Designing a minibinder for the serine-protein kinase RsbW

The site on RsbW from Urinicoccus poses a problem of mixed chemistry. Its mostly helical surface exposes methionines, leucines and an isoleucine, interspersed with serines and accompanied by several aspartates, a lysine and an arginine. A binder has to cover the nonpolar side chains without cutting the polar ones off from water or from a suitable partner. All structures and binding outcomes here are computed by a prediction model, and none is a laboratory measurement.

The target sequence is: MNDFLSLSFPRKKDYIPVARLTTSYLASLKNLDLDTIEDLRMIVTEACNLSYFLQEDQGDISLKISLGKEEITFAISCPYPEKIKEDDGSLMSESIIRSLADDLDYRDSTMLIFKSIYTDQ

The starting binder, a helical protein of 69 residues, is: MSELYQKGLLTVIKILMKHEKKLSEKFIKKVIKRFLKYLLRNPPTEEEVEKGVEEVKEEVEEVAEEESQ

Predicted complex (target, then binder):
């Protein structure tokens, strides 16, 4: 049984706080500790920053947050992942995500981010 | 995060990439996470950021050399 929320928003930094707040709320439903919530908030923030930069056209940013029993997954639009190494900001965002998450994968113009979570249920 | 802190973190990332073939992914993630948390929880002065970057550089080079033995 997996819960999820999907967000679609314009390519504007004004909407990144909404993604962060949504992540915080979903994490609170899983009774996660504060350090894990902080990590998840940073992950989604940097994922949005990276998507914002790489999506040079005017397309909307698509974000899906999936809650599994022991895992949270972020899926966010990322059409040009090969360009990440060419920009210091994108490289930093990806490196932060990789340091805080368990795994990161690119497919179908999407960045998939996986983070194991512990719940005391 | 200020431009100084971002520049320090980026410098650490580039140092790790220079030695990527000699370092484990686990070590790379650990160094980045540790330095990021340092910057966020104990906002250092500009001089402390520069010293912290240099200390990370020394640690990374030492570990890279040990792994290539």
């Amino acid at each position: 049984m997996n819960d999820f929320l999907s967000l679609s928003f314009p390519r504007k930094k004004d909407y990144i706080p909404v993604a962060r707040l949504t992540t915080s709320y979903l994490a609170s439903l899983k009774n996660l500790d504060l350090d894990t919530i902080e990590d998840l908030r940073m992950i989604v923030t940097e994922a949005c920053n990276l998507s914002y930069f790489l999506q040079e056209d005017q397309g909307d940013i698509s974000l899906k947050i999936s809650l599994g029993k022991e895992e949270i997954t972020f899926a966010i639009s990322c059409p040009y992942p090969e360009k990440i190494k060419e920009d210091d900001g994108s490289l930093m965002s990806e490196s932060i995500i990789r340091s805080l998450a368990d795994d990161l994968d690119y497919r179908d113009s999407t960045m998939l981010i996986f983070k194991s979570i512990y719940t005391d249920q | 995060m200020s431009e100084l802190y971002q520049k320090g973190l980026l410098t650490v990332i580039k140092i790790l990439m220079k030695h990527e073939k000699k370092l484990s992914e686990k070590f790379i993630k650990k160094v980045i996470k540790r330095f990021l948390k340092y910057l966020l929880r104990n906002p250092p002065t500009e001089e402390e950021v520069e010293k912290g970057v240099e200390e990370v550089k020394e640690e990374v080079e030492e570990v890279a050399e040990e792994e290539s033995q």

The binder meets the site with two helices. In the first, Leu9 and Ile13 cover the area around target Leu91, Met92 and Ile96, while Lys14 pairs with target Asp88. In the second, Leu36 and Leu40 meet target Met42, and Lys33, Lys37 and Arg41 pair with target Asp39 or Asp35. Every mutation below is in the binder, and each variant is compared with the parent sequence, the best design up to that point.

1. Is tryptophan in place of Leu36 an upgrade? No, it is predicted to be a large downgrade. Leu36, in the second helix, sits against target Met42, Ile96 and Leu100, and with tryptophan the model finds no reliable binding arrangement. Both side chains are hydrophobic, so the likely trouble is shape: a broad, rigid indole may not fit where a compact leucine does. The starting design remains the parent sequence.

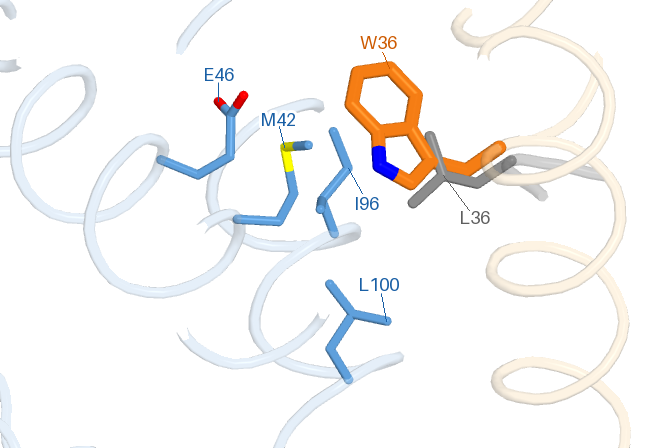
Tryptophan (orange, the new side chain) in place of Leu36 (gray, the old one), with target Met42, Glu46, Ile96 and Leu100 in blue. These views use one predicted model apiece and draw its polar contacts as dashes; only those that persist from model to model count as bonds in the text.

2. True or false: tyrosine in place of Leu9, methionine in place of Ile32 and Leu40, and arginine in place of Lys33 would together boost affinity. False; predicted affinity falls steeply. In the parent, Leu9 touches target Met92 and Ile96, Ile32 touches Ser99, Leu40 touches Met42, and Lys33 pairs with Asp39 while resting on Leu100. The variant cannot be placed with confidence. Arginine preserves the charge and methionine the nonpolar character, but every mutation alters shape, and none can be blamed individually. All are discarded.

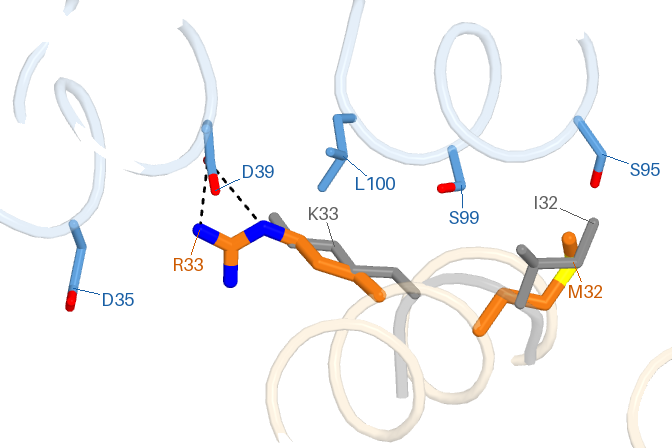
Arginine in place of Lys33 and methionine in place of Ile32, with target Asp35, Asp39, Ser95, Ser99 and Leu100.

3. Say whether threonine in place of Ile32 raises binding. It does, according to the prediction. This second-helix position lies against target Ser99 both before and after. Threonine keeps isoleucine's branching but is smaller and carries a hydroxyl, which plausibly makes it a better neighbor for a small, polar serine. No new hydrogen bond appears, so that explanation is an inference. Thr32 enters the parent sequence.

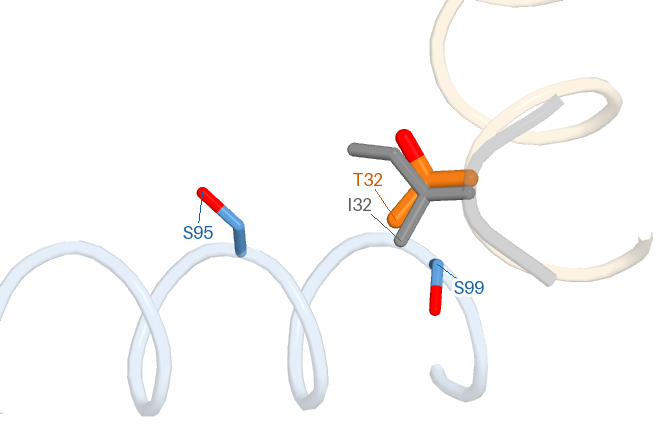
Threonine in place of Ile32, with target Ser95 and Ser99.

4. Rank a variant with phenylalanine in place of Lys33 and methionine in place of Leu36 against the parent sequence: which binds more strongly? The parent is predicted to, by a wide margin. Phenylalanine cannot reproduce the salt bridge from Lys33 to target Asp39, and methionine puts a flexible, unbranched chain where leucine meets target Met42, Ile96 and Leu100. Either could explain why no dependable complex emerges. Neither is kept.

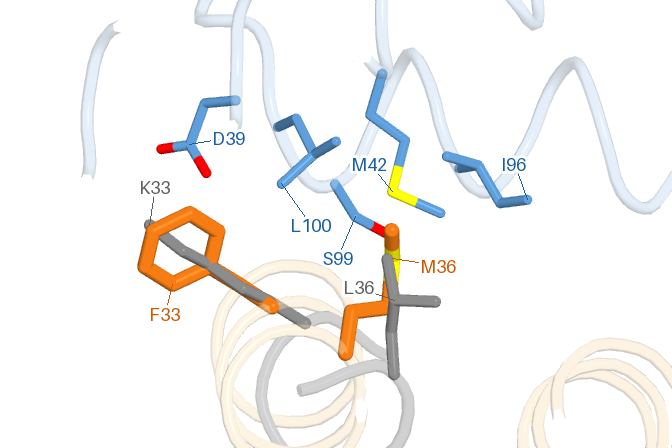
Methionine in place of Leu36 and phenylalanine in place of Lys33, with target Asp39, Met42, Ile96, Ser99 and Leu100.

5. How would lysine in place of Glu20, with alanine in place of Ser68, change the interaction? It likely wouldn't, as predicted binding is about level. Neither original residue holds a steady contact with the target, and Ala68 in the third helix makes none either. Lys20, in the first helix, brings a positive charge near target Lys85. Elsewhere, binder Leu10 gains contact with target Met92, and binder Lys29 loses its hydrogen bond to the backbone of target Asp102. These shifts may be minor or may cancel. The parent sequence stands.

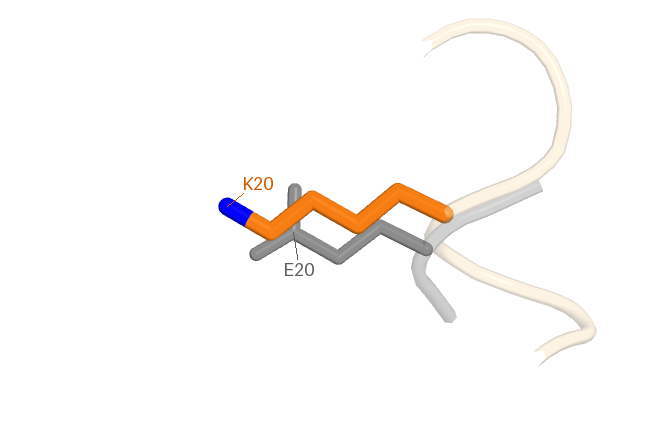
Lysine in place of Glu20, with no target residue near enough to be drawn.

6. Is it an upgrade to put tyrosine in place of Lys14 and Lys37, isoleucine in place of Met17, and methionine in place of Leu40? No, the model rates it a severe downgrade. The lysines, one on each binding helix, form salt bridges with target Asp88 and Asp39, which neutral tyrosines cannot do. The side chains touching target Leu91 and Met42 change as well, and the binder no longer docks convincingly. Lost charge pairing is a plausible cause, though it is not tested alone. The set is dropped.

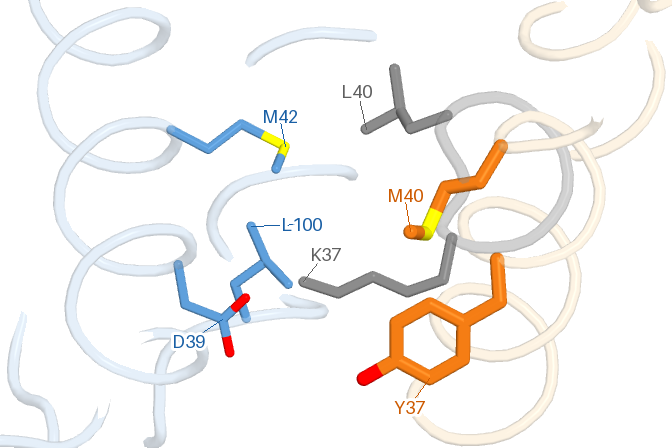
Tyrosine in place of Lys37 and methionine in place of Leu40, overlaid on the parent's pose, with target Asp39, Met42 and Leu100.

7. True or false: glutamine in place of Met17 and methionine in place of Lys30 would boost affinity. True, predicted affinity goes up. Met17 in the first helix rests on target Leu91, whereas Gln17 only grazes it, and position 30 in the second helix makes no lasting target contact in either form. The contacts therefore do not explain the gain. A polar amide may suit the edge of the interface, but the credit belongs to the pair. Both mutations carry forward.

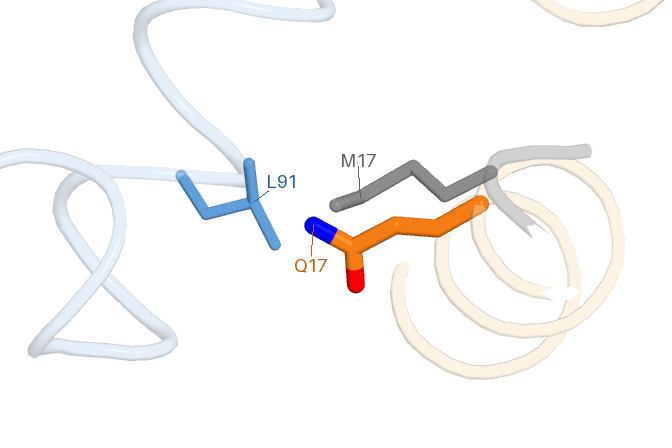
Glutamine in place of Met17, with target Leu91.

8. Say whether asparagine in place of Gln6, with histidine in place of Lys29, raises binding. It doesn't; it lowers the computed binding. Asn6, though shorter, still reaches target Met92, and His29 still lies on target Arg98 and Ser99. What disappears is the hydrogen bond from Lys29 to the backbone of target Asp102, perhaps because histidine lacks lysine's reach. That bond is unlikely to be the whole story, since variant 5 loses it without a clear cost. The parent sequence is retained.

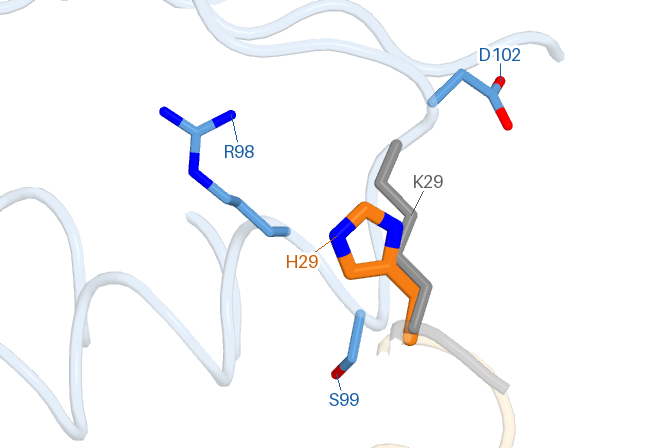
Histidine in place of Lys29, with target Arg98, Ser99 and Asp102.

9. Rank valine in place of Glu20 against the parent sequence: which binds more strongly? The parent appears far stronger in the prediction, and the variant has no trustworthy docked structure. In this parent, Glu20 only brushes target Lys85. Losing a charge attraction is a tempting explanation, but even a lysine here is tolerated in variant 5. So faint a contact does not account for so large a drop. Glu20 stays.

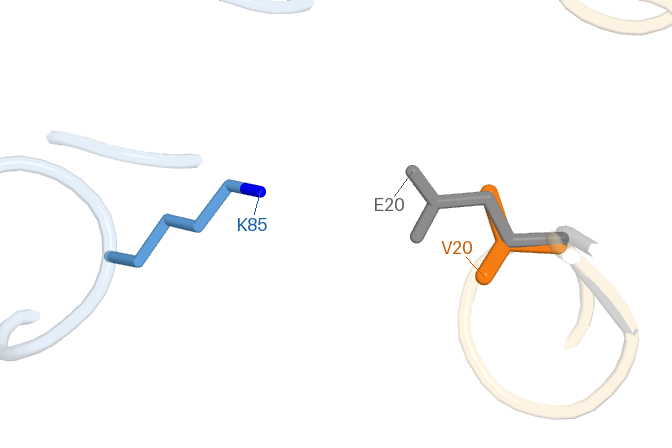
Valine in place of Glu20, overlaid on the parent's pose, with target Lys85.

10. How would phenylalanine in place of Lys29, arginine in place of Lys33, tyrosine in place of Leu36 and glutamine in place of Leu40 change the interaction? They are expected to weaken it greatly. These second-helix positions span the target from Arg98 and Ser99 across Ile96 and Leu100 to Met42, with Lys33 now lying on Ser99 and Leu100 without its earlier salt bridge. Rings may crowd this face, and glutamine offers Met42 a polar partner where it had a nonpolar one. The model settles on no firm pose, so the causes cannot be separated. Nothing carries forward.

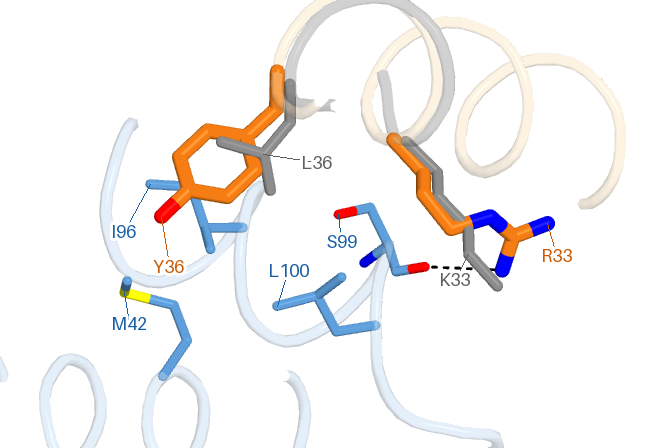
Arginine in place of Lys33 and tyrosine in place of Leu36, with target Met42, Ile96, Ser99 and Leu100.

11. Is alanine in place of Gln6 and Gln17, with arginine in place of Lys29 and proline in place of Lys37, an upgrade? No, it is a major predicted downgrade, with the binder's placement left uncertain. The alanines shorten side chains that reach target Met92 and Leu91, and arginine changes the group beside target Arg98 and Asp102. Proline is a natural suspect, because it removes the charge that pairs with target Asp39 and lacks the backbone NH needed within a helix. Its effect is not isolated, however. The parent sequence is unchanged.

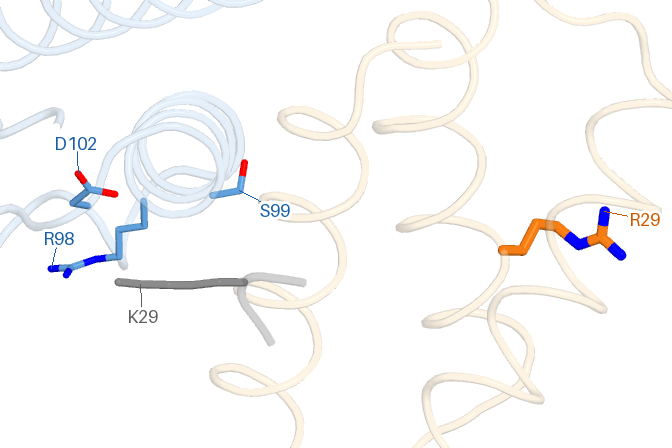
Arginine in place of Lys29, overlaid on the parent's pose, with target Arg98, Ser99 and Asp102.

12. True or false: lysine in place of Gln17, proline in place of Glu20, glutamate in place of Lys26 and arginine in place of Glu67 would boost affinity. False; modelled affinity goes down. Lys17 makes fuller contact with target Leu91, and binder Lys33 regains its salt bridge to target Asp39. Pro20 gives up the light touch on target Lys85, while positions 26 and 67 stay off the interface. Proline may strain the first helix, but whatever the cause, added contacts do not guarantee a better prediction. The variant is set aside.

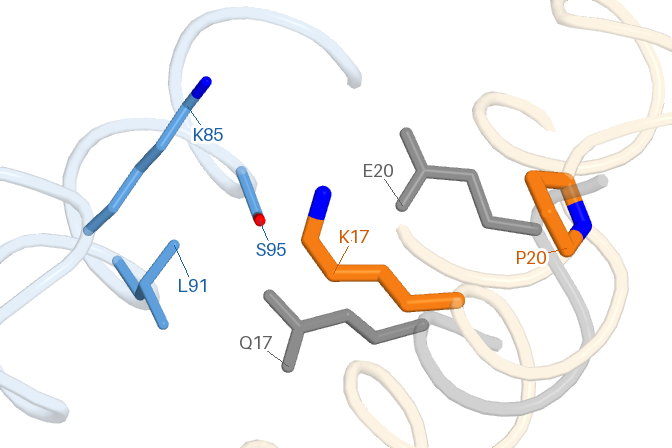
Lysine in place of Gln17 and proline in place of Glu20, with target Lys85, Leu91 and Ser95.

13. Say whether isoleucine in place of Leu9, tryptophan in place of Leu10, arginine in place of Glu20 and alanine in place of Lys33 raise binding. They don't; predicted binding drops sharply, and no convincing complex forms. Isoleucine reshapes the side chain against target Met92 and Ile96, and tryptophan adds bulk beside target Asp88. Arginine reverses the charge near target Lys85, while alanine removes most of the chain covering target Ser99 and Leu100. Both binding helices are disturbed, and any of these could contribute. None is adopted.

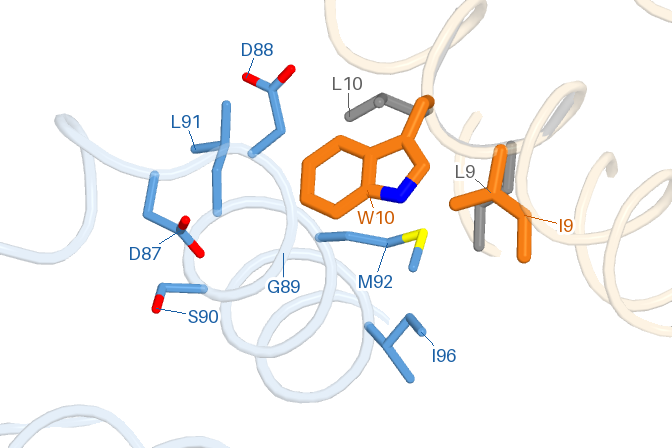
Tryptophan in place of Leu10 and isoleucine in place of Leu9, overlaid on the parent's pose, with target Asp87, Asp88, Gly89, Ser90, Leu91, Met92 and Ile96.

14. Rank proline in place of Leu4, methionine in place of Tyr5, glutamate in place of Lys26 and alanine in place of Glu65 against the parent sequence: which binds more strongly? The variant appears stronger in the model. These positions are spread over all three helices, and none steadily touches the target before or after, so the contacts offer no explanation. The effect may come through the binder's own fold; proline, for instance, is generally easier to accommodate near the start of a helix than in its middle. All four join the parent sequence, with no single one credited.

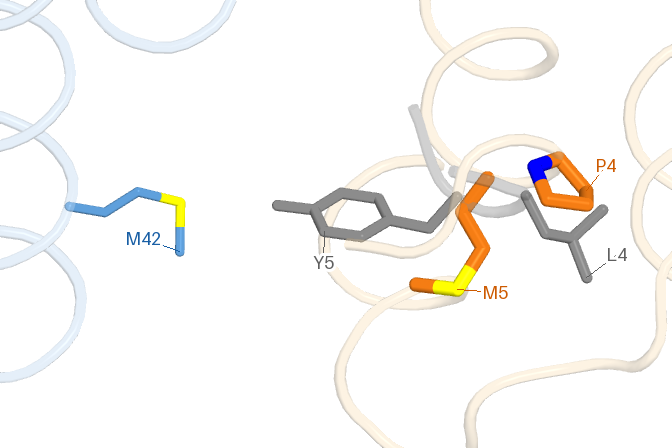
Methionine in place of Tyr5 and proline in place of Leu4, with target Met42.

15. How would histidine in place of Lys29 and tyrosine in place of Lys33 change the interaction? They would weaken it considerably, by the model's estimate. Lys29, which in this parent lacks the backbone hydrogen bond, rests on target Arg98 and Ser99, and histidine scarcely reaches them. Tyr33 keeps the contact with target Ser99 and Leu100. The pair also removes positive charge from a face flanked by target aspartates, which may add to the loss. His29 features in variant 8 too, but is never tested alone. Both lysines stay.

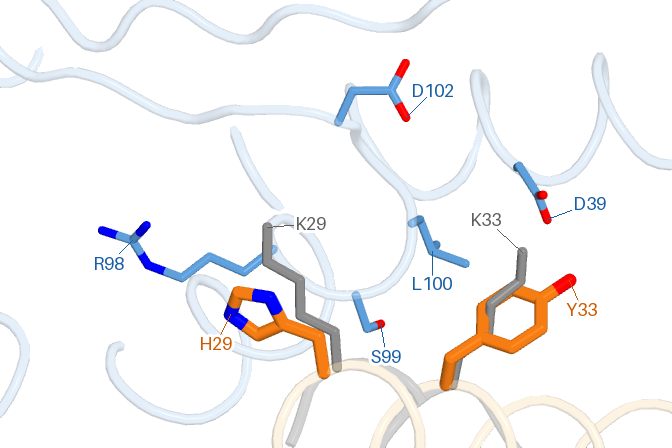
Tyrosine in place of Lys33 and histidine in place of Lys29, with target Asp39, Arg98, Ser99, Leu100 and Asp102.

16. Is histidine in place of Thr32, with aspartate in place of Leu36, an upgrade? No, the prediction is a steep downgrade, without a credible bound structure. Histidine sets a ring where a small side chain meets target Ser99. Aspartate would put a charge against target Met42, Ile96 and Leu100, which cannot compensate it for lost water. That seems the more serious mismatch, although the two are not separated. The parent sequence holds.

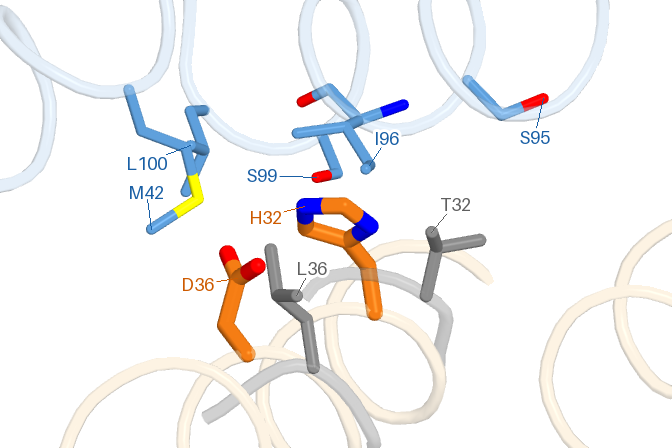
Aspartate in place of Leu36 and histidine in place of Thr32, overlaid on the parent's pose, with target Met42, Ser95, Ile96, Ser99 and Leu100.

17. True or false: glutamate in place of Lys21 would boost affinity. False; predicted affinity stays about level. Neither side chain at this first-helix position makes a persistent target contact, which is consistent with a charge reversal having little effect. Lys21 is kept.

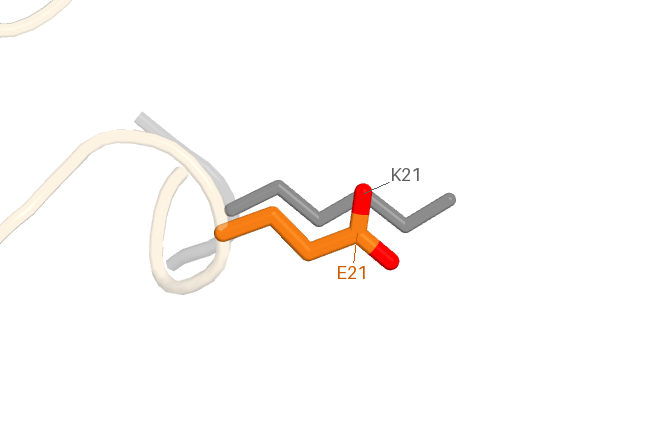
Glutamate in place of Lys21, with no target residue near enough to be drawn.

The best design overall is variant 14, which carries Pro4, Met5, Gln17, Glu26, Met30, Thr32 and Ala65. It is predicted to bind far better than the starting design, and its interface is modelled with confidence.

Its sequence is: MSEPMQKGLLTVIKILQKHEKKLSEEFIKMVTKRFLKYLLRNPPTEEEVEKGVEEVKEEVEEVAAEESQ

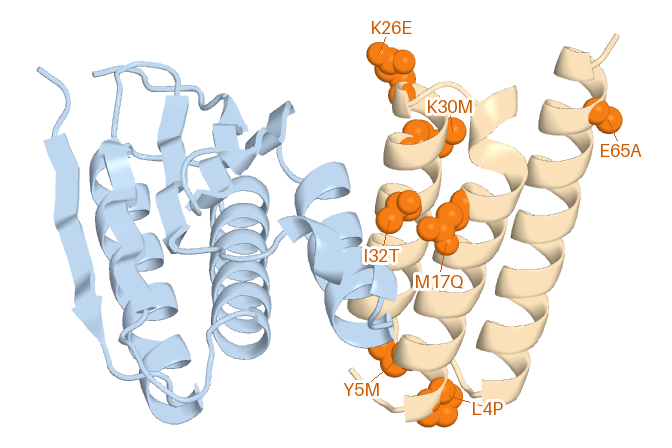
The final complex, with the target in pale blue, the binder in pale orange and the side chains that differ from the start as orange spheres.

For this target, the predictions favor aliphatic side chains over the nonpolar patch: binder Leu36 against target Met42, Ile96 and Leu100, Leu40 against Met42, and Leu9 and Ile13 around Met92. Leu36 has the most direct support, since every variant replacing it fares far worse, including tryptophan alone. Ile13 is never varied. Binder Gln6 and Leu10 add contacts with target Met92 and Asp88, respectively.

Around that patch, the predictions favor a small, polar threonine at binder position 32 facing target Ser99, and lysines at 14 and 37 pairing with target Asp88 and Asp39. Lysines at 29 and 33 lay their long chains over the stretch from target Arg98 to Leu100, although the evidence for all these lysines comes from combined mutations. The predictions disfavor variants that put aromatic rings at these contact positions, a charge at 36, proline at 37, or valine or proline at 20. They also leave room for gains from residues that make little or no contact with the target.